# Reading a Nanobody Interface, Mutation by Mutation

## The starting design and how it sits

The target is a response regulatory domain-containing protein from Rickettsiales. Domains of this family typically act as switches in bacterial signaling, controlled by phosphorylation.

Target sequence: MPTIDKKKNVILFIDDEKICHTLVELIIPNFTDFKLVGAFDGEGAIELAARYANSLCLVISDVILPDMTGYDIFKTLKQNDKFAKLPFIFQTGLGSQEEELKKNINEGVQILYKPYNQTDLLAAIDKACPKEER

The binder is a nanobody, numbered here sequentially along its chain rather than by an antibody scheme.

Starting binder sequence: EVQLVESGGGLVQPGGSLRLSCTTSTSISSLNSVGWYRQAPGKQRELVASILSNGYKNYADSMKGRFTISRDNARNTVFLEMNNLTTEDTAVYYCNADKLVGVINAIDYWGQGTQVTVSS

Here is the predicted structure of the unmutated complex.
């Protein structure tokens, strides 16, 4: 029996607030072909990323989490070659210095400013994981 | 601006152990992570282990079980204990740290490296 092809079809959503997970679960599975997995803290996110390593195509993370920052998750995952090309979207609220953030953004990293709507979320996902490349 | 000084490298026989130290010029709690990379001749630099400010430890898969990272915040020192060494562990070992300068941007700092040689 041949090996079953695995598609890059999993989005990891990281947010410590349950209501944010509920909202994203109403959008992503209903308007895309992605499977959504959720984590509420950084350690859980890293464990889930490892579990779905072969299927993971995108991480959407808060910048601030109870145990670490979204940047800490980014750095930790990027230390593993399996995730070298994995795109990240960071979601952050008001009060950030946008000019400084944009100056140092690496390839495959986007910032999504809260509050965002369904259109902004889906556009960011499509930019990060275009259908032509999966 | 952040200086990292490695020590503890040297020559050891196969099966032996070494403890590397990295002393930072600033408080470890002000850094996002401190860790160890290594580079053997002709090979790319690779992660060995890192420790986040909250204590979370990350090991490269090939290092798990043989190497242990730890820290002493009072002495601004991070340790790498290396056990059951083989000739394939011969490399220059570098201390690395990063510090956030914005919400998602960091500056990396590197030490000068310490040579570990495993030879019979």

Everything below is computed: a model predicts each structure, and its own judgment of the interface, not a laboratory test, decides each outcome. Whether any of these designs binds in reality is unknown.

In the starting model, CDR2 lies along target helices. Y56 packs against E43, I46 and M68, L52 against M68 and D72, and N58 against T76 while hydrogen bonding to Q79. S50 and framework Y37 also hydrogen bond to Q79, and framework L47 packs on it. The N54 side chain hydrogen bonds to the backbone of D67, and N32 in CDR1 hydrogen bonds to D72.

CDR3 covers the rest. D98 and D108 form salt bridges with K75, L100 and A106 pack on Y71, I104 fills a greasy spot by F90 and L101, V103 packs on V63 and L101, and N105 sits against N104.

## N58Q/I104V

Q: The first candidate lengthens a polar CDR2 side chain with N58Q and trims a greasy CDR3 one with I104V. Does the interface tolerate both?

A: The pair is strongly disfavored by the calculation, so the starting design remains the best design so far. N58 had packed on T76 and hydrogen bonded to Q79, while I104 had packed on F90 and L101. With both changed, the model no longer places the binder confidently. Valine is smaller than isoleucine and may fill the greasy spot less well, but the two mutations are not separated.

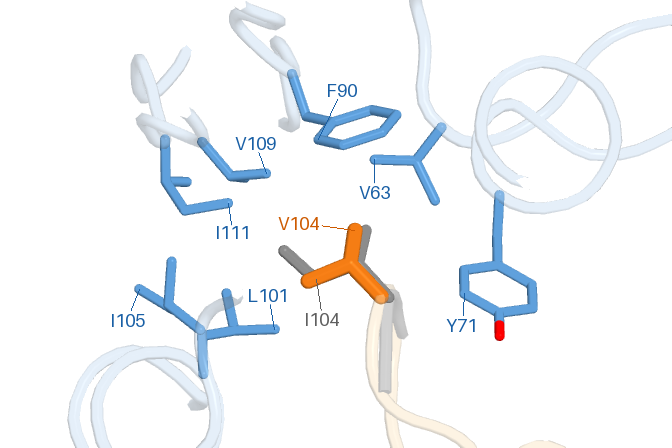
Close-up of I104V near target residues V63, Y71, F90, L101 and I111, with the old side chain gray, the new one orange and the target's residues blue. Throughout, dashed lines are the polar contacts of just the one model drawn; a bond that most other predictions lack is treated as absent in the text.

## S33T/V103A

Q: This candidate adds a methyl group in CDR1 with S33T and shortens a CDR3 side chain with V103A. What is the net effect?

A: The pair is predicted to improve binding, and it becomes the best design so far. S33 had no steady target contact; T33 lightly touches K75 and Q79. V103 had packed on V63 and L101, and A103 keeps only light contact with V63, Y71 and L101. Perhaps the smaller alanine lets the loop settle more easily, though the contacts alone do not prove it, and the credit is shared.

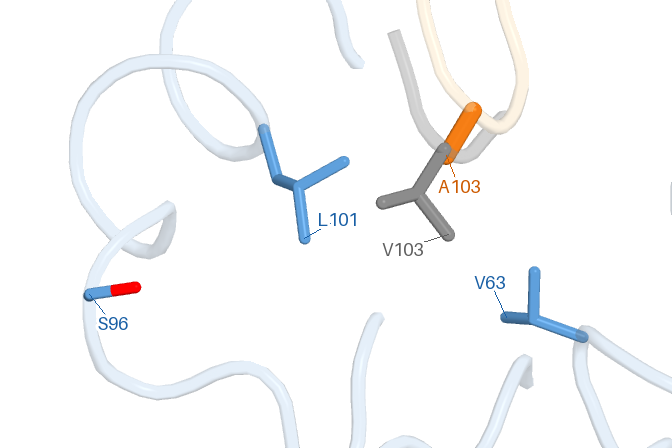
Close-up of V103A near target residues V63, S96 and L101.

## S50A/G102S

Q: Now S50A removes a hydroxyl from CDR2, and G102S adds one to CDR3. Is a lost hydrogen bond a fatal cost?

A: No; the predicted effect is positive and large, and this candidate becomes the best design so far. S50 had hydrogen bonded to Q79, which A50 only grazes. G102 had no steady contact, whereas S102 lightly meets E100 and L101. Nearby, N105 gains a hydrogen bond to N106. One possible reason is that serine makes the loop less flexible than glycine does, but neither mutation was tested alone.

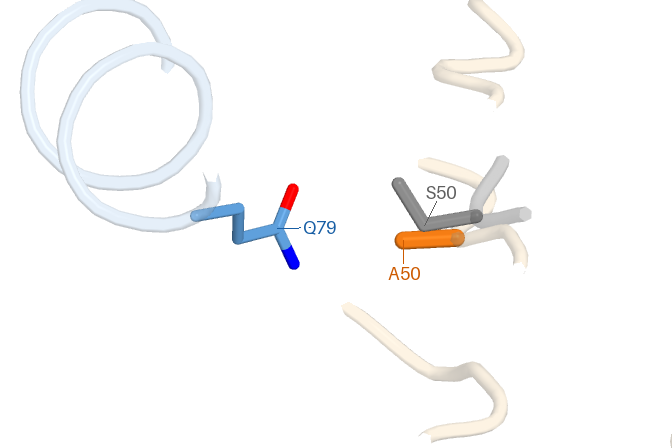
Close-up of S50A beside target residue Q79.

## L100N/S102G

Q: In CDR3, L100N swaps a greasy side chain for a polar one, and S102G restores the earlier glycine. Can the loop absorb this?

A: The calculation strongly disfavors it, and the best design so far stands. L100 had packed on Y71, and S102 had lightly touched E100 and L101; now no dependable placement emerges. Because G102 was present in earlier designs that were placed well, suspicion leans toward L100N, whose polar side chain suits the ring of Y71 less well.

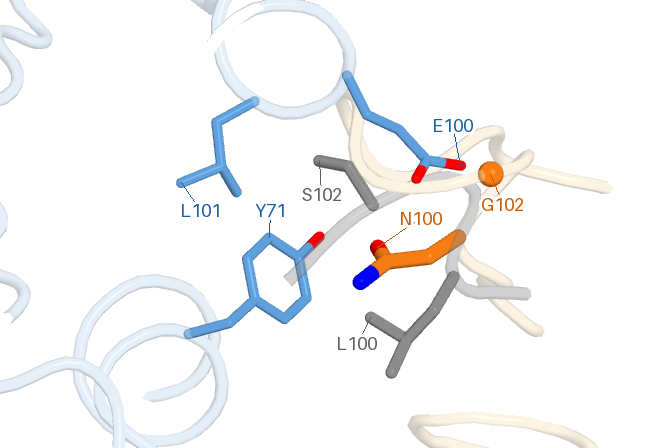
Close-up of L100N and S102G, laid onto the earlier design's pose, near target residues Y71, E100 and L101.

## I104V/A106F

Q: I104V returns, this time beside A106F, which puts a large aromatic ring in place of a methyl group in CDR3. Does the extra bulk help?

A: The pair is predicted to impair binding severely, and it is not carried forward. I104 had packed on F90, L101 and I111, and A106 on Y71. The model loses confidence in how the candidate docks. Phenylalanine may be too large for the space beside Y71, though I104V could also contribute.

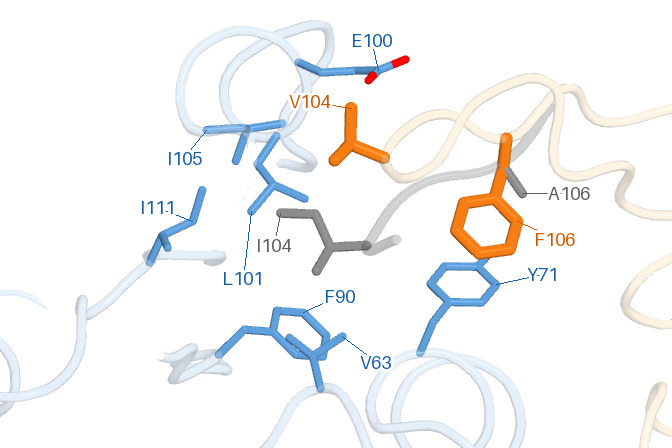
Close-up of I104V and A106F, laid onto the earlier design's pose, near target residues Y71, F90, L101 and I111.

## Y56M/D98E

Q: Y56M replaces a CDR2 aromatic with a flexible greasy chain, while D98E keeps a CDR3 negative charge but extends its reach. Are these close enough substitutes?

A: Not by this prediction: the effect is strongly negative, and the best design so far is unchanged. Y56 had packed on E43, I46 and M68, and D98 had formed a salt bridge with K75. Neither replacement has a reliable modelled contact. Methionine lacks tyrosine's flat ring, which may matter here, but the blame cannot be divided.

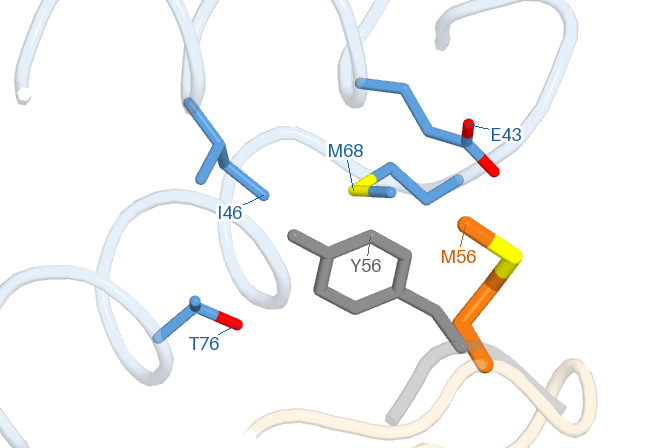
Close-up of Y56M, laid onto the earlier design's pose, near target residues E43, I46 and M68.

## L52T/A106M

Q: L52T makes a CDR2 contact smaller and more polar, and A106M makes a CDR3 contact larger. Do the two balance out?

A: They do not; the calculation disfavors the candidate by a wide margin, and the previous best is kept. L52 had packed on M68 and D72, and A106 on Y71. The binding pose becomes uncertain. Threonine offers less greasy surface to M68, a plausible cost, while the longer side chain at 106 may add another.

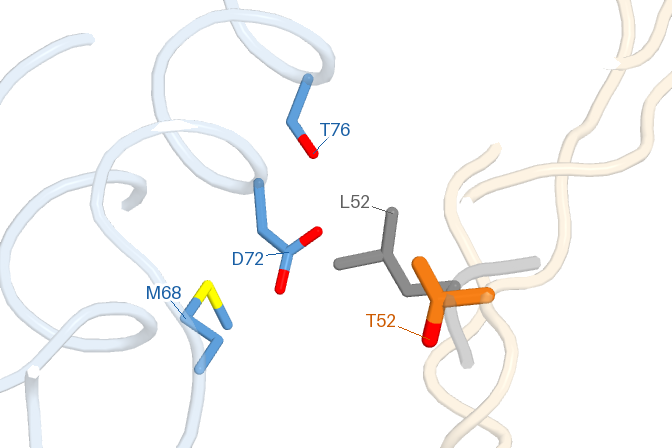
Close-up of L52T, laid onto the earlier design's pose, near target residues M68, D72 and T76.

## N54L/D98Y

Q: N54L turns a polar CDR2 side chain greasy, and D98Y trades a CDR3 charge for an aromatic ring. What becomes of their polar contacts?

A: Binding is predicted to be much worse, so neither mutation is kept. The N54 side chain had hydrogen bonded to the backbone of D67, and D98 had paired with K75. Leucine cannot make that hydrogen bond and tyrosine does not carry aspartate's charge, so both losses may count. The candidate has no trustworthy pose.

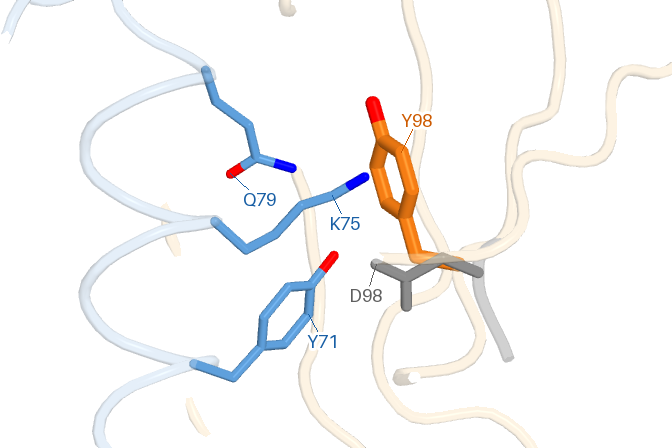
Close-up of D98Y, laid onto the earlier design's pose, near target residues Y71, K75 and Q79.

## L52H/D108E

Q: L52H puts a polar ring in CDR2, and D108E lengthens an acidic CDR3 side chain. Is keeping the charge at 108 enough?

A: Not in this pairing, which is strongly disfavored; the best design so far holds its place. L52 had packed on M68 and D72, and D108 had formed a salt bridge with K75. The interface can no longer be modelled with confidence. Histidine is more polar than leucine and probably a poorer partner for M68, but D108E remains untested on its own.

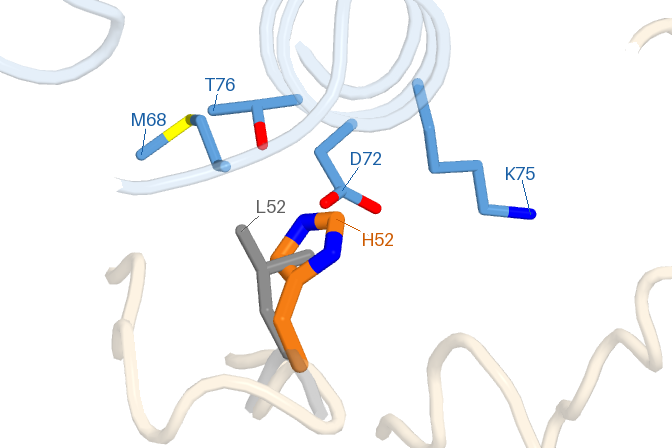
Close-up of L52H, laid onto the earlier design's pose, near target residues M68, D72 and K75.

## N32S/N105Y

Q: N32S shortens a polar CDR1 side chain, and N105Y enlarges a polar one in CDR3. Does polarity alone preserve the contacts?

A: It appears not to, as the predicted effect is negative and large, and the candidate is dropped. N32 had hydrogen bonded to D72. N105 had packed on N104, with its side chain hydrogen bonding to that residue's backbone and also to N106. No firm pose remains. Tyrosine's bulk may not fit where asparagine did, though N32S may share the blame.

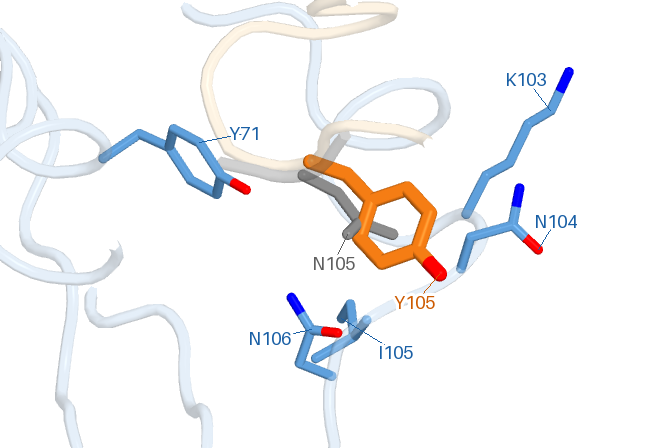
Close-up of N105Y, laid onto the earlier design's pose, near target residues N104 and N106.

## Y56W/A103G

Q: Y56W offers CDR2 a bigger aromatic, and A103G strips CDR3 of a methyl group. Is a larger ring a better ring?

A: The calculation says otherwise, strongly disfavoring the pair, and Y56 and A103 stay. Y56 had packed on E43, I46 and M68, while A103 had only light contact with V63, Y71 and L101. The model cannot settle the candidate on the target. Tryptophan may be too bulky for this site; glycine's added flexibility is another possibility.

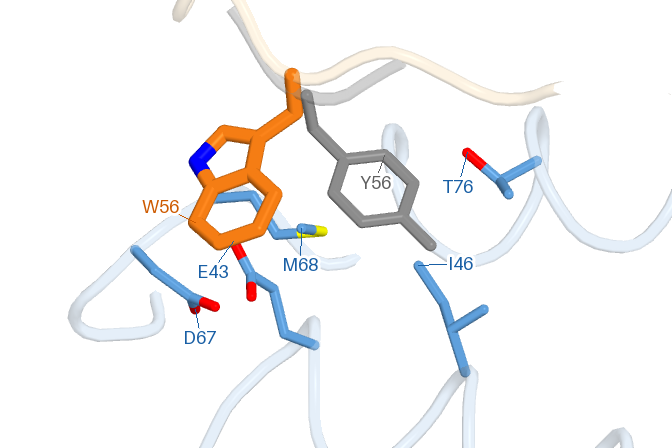
Close-up of Y56W, laid onto the earlier design's pose, near target residues E43, I46 and M68.

## L100N/N105L

Q: This CDR3 candidate makes a greasy position polar with L100N and a polar position greasy with N105L. Can the two characters trade places?

A: The exchange is predicted to impair binding greatly, and the best design so far survives. L100 had packed on Y71, and N105 had hydrogen bonded to the N104 backbone and to N106. Leucine's side chain cannot form hydrogen bonds, so a mismatch at both positions is a reasonable inference. The docked arrangement is no longer dependable.

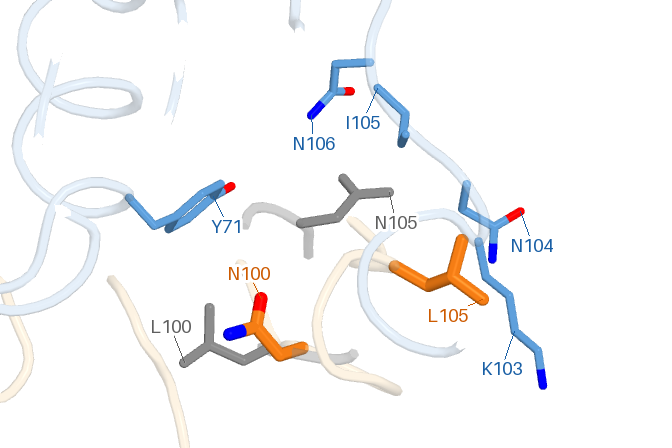
Close-up of N105L and L100N, laid onto the earlier design's pose, near target residues Y71, N104 and N106.

## D98A/N105D

Q: D98A deletes a negative charge in CDR3, and N105D introduces one nearby in sequence. Does it matter where the charge sits?

A: It seems to: the candidate is heavily disfavored, and nothing is carried forward. D98 had formed a salt bridge with K75, which alanine cannot do. N105 had bonded to N104 and N106, and aspartate, though similar in size, is charged and lacks the amide group. The model finds no convincing pose, and the two effects stay entangled.

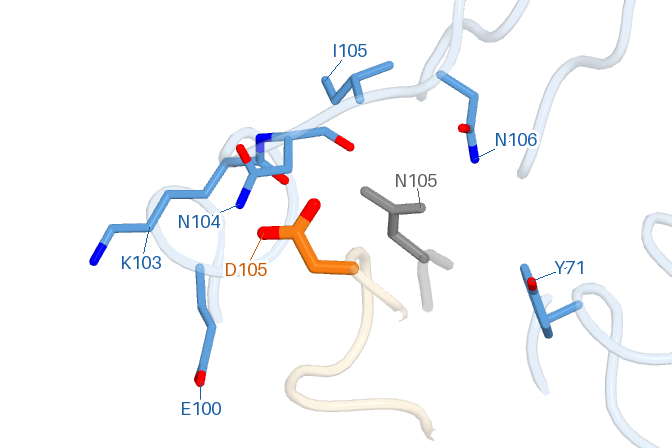
Close-up of N105D, laid onto the earlier design's pose, near target residues K103, N104 and N106.

## I104D/N105S

Q: I104D places a charge at a greasy CDR3 position, and N105S shortens its polar neighbor. How does the site respond?

A: Poorly, with a large predicted loss, so the best design so far remains. I104 had packed on F90, L101 and I111, and N105 had hydrogen bonded to N104 and N106. A charged side chain is an unlikely match for that greasy trio, which may explain much of the result. Confidence in the pose disappears.

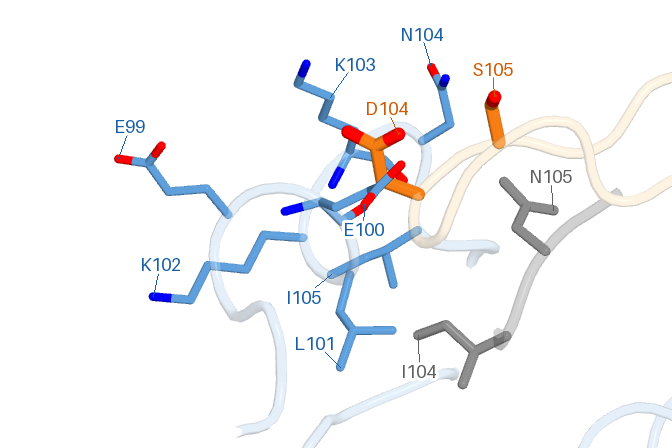
Close-up of I104D and N105S, laid onto the earlier design's pose, near target residues L101, K103 and N104.

## L52R/N54D

Q: Both mutations fall in CDR2: L52R brings a long positive side chain, and N54D a negative one. Can charge replace the existing contacts?

A: The prediction is firmly against it, and the earlier design is retained. L52 had packed on M68 and D72, and the N54 side chain had hydrogen bonded to the backbone of D67. Arginine might have been drawn to D72, yet no confident pose supports that. Aspartate adds negative charge near acidic D67, a possible source of repulsion.

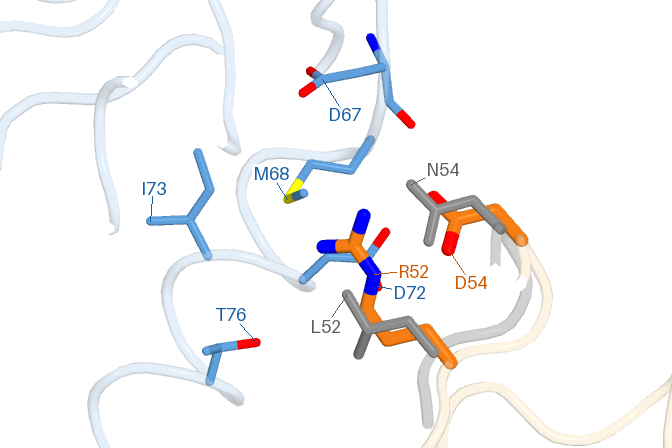
Close-up of L52R and N54D, laid onto the earlier design's pose, near target residues D67, M68 and D72.

## The final design

The overall best is the design carrying S33T, S50A, G102S and V103A, predicted to be far better than the start.

Final binder sequence: EVQLVESGGGLVQPGGSLRLSCTTSTSISSLNTVGWYRQAPGKQRELVAAILSNGYKNYADSMKGRFTISRDNARNTVFLEMNNLTTEDTAVYYCNADKLVSAINAIDYWGQGTQVTVSS

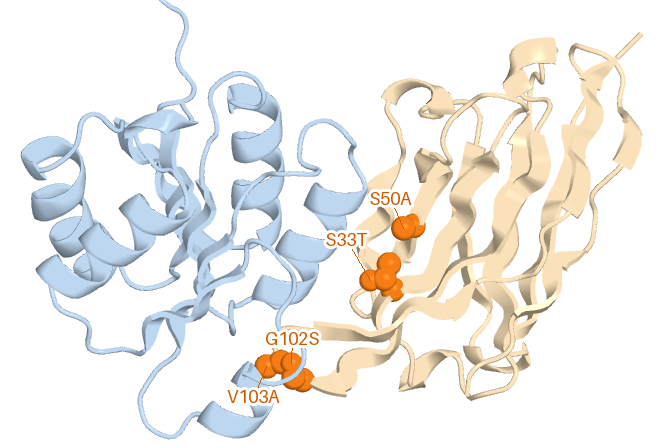
The whole final complex, with the target pale blue, the binder pale orange and the side chains that differ from the start shown as orange spheres.

## What this target wants from a binder

The predictions favor greasy side chains at three positions: L52 against M68 and D72, L100 against Y71, and I104 against F90, L101 and I111. Polar or charged replacements at these positions appeared only in losing pairs, as did the slightly smaller I104V. Y56 is best kept as tyrosine, since neither methionine nor tryptophan was favored there.

K75 calls for acidic partners. D98 and D108 both supply them, and even glutamate, which keeps the charge, fell in losing pairs. Asparagine suits positions 32, 54, 58 and 105, where it hydrogen bonds to D72, the D67 backbone, Q79, and N104 with N106, respectively. No substitute tried at these positions was favored.

Small side chains look best at 103 and 106: alanine at 103 came with a gain, while phenylalanine and methionine at 106 came with losses. The helpful mutations, S33T, S50A, G102S and V103A, all lie where contact is light in at least one of the two versions, which suggests adjusting the edges before disturbing the core. Most of these lessons rest on paired mutations, so each is a lead for single-mutation tests, not a settled rule.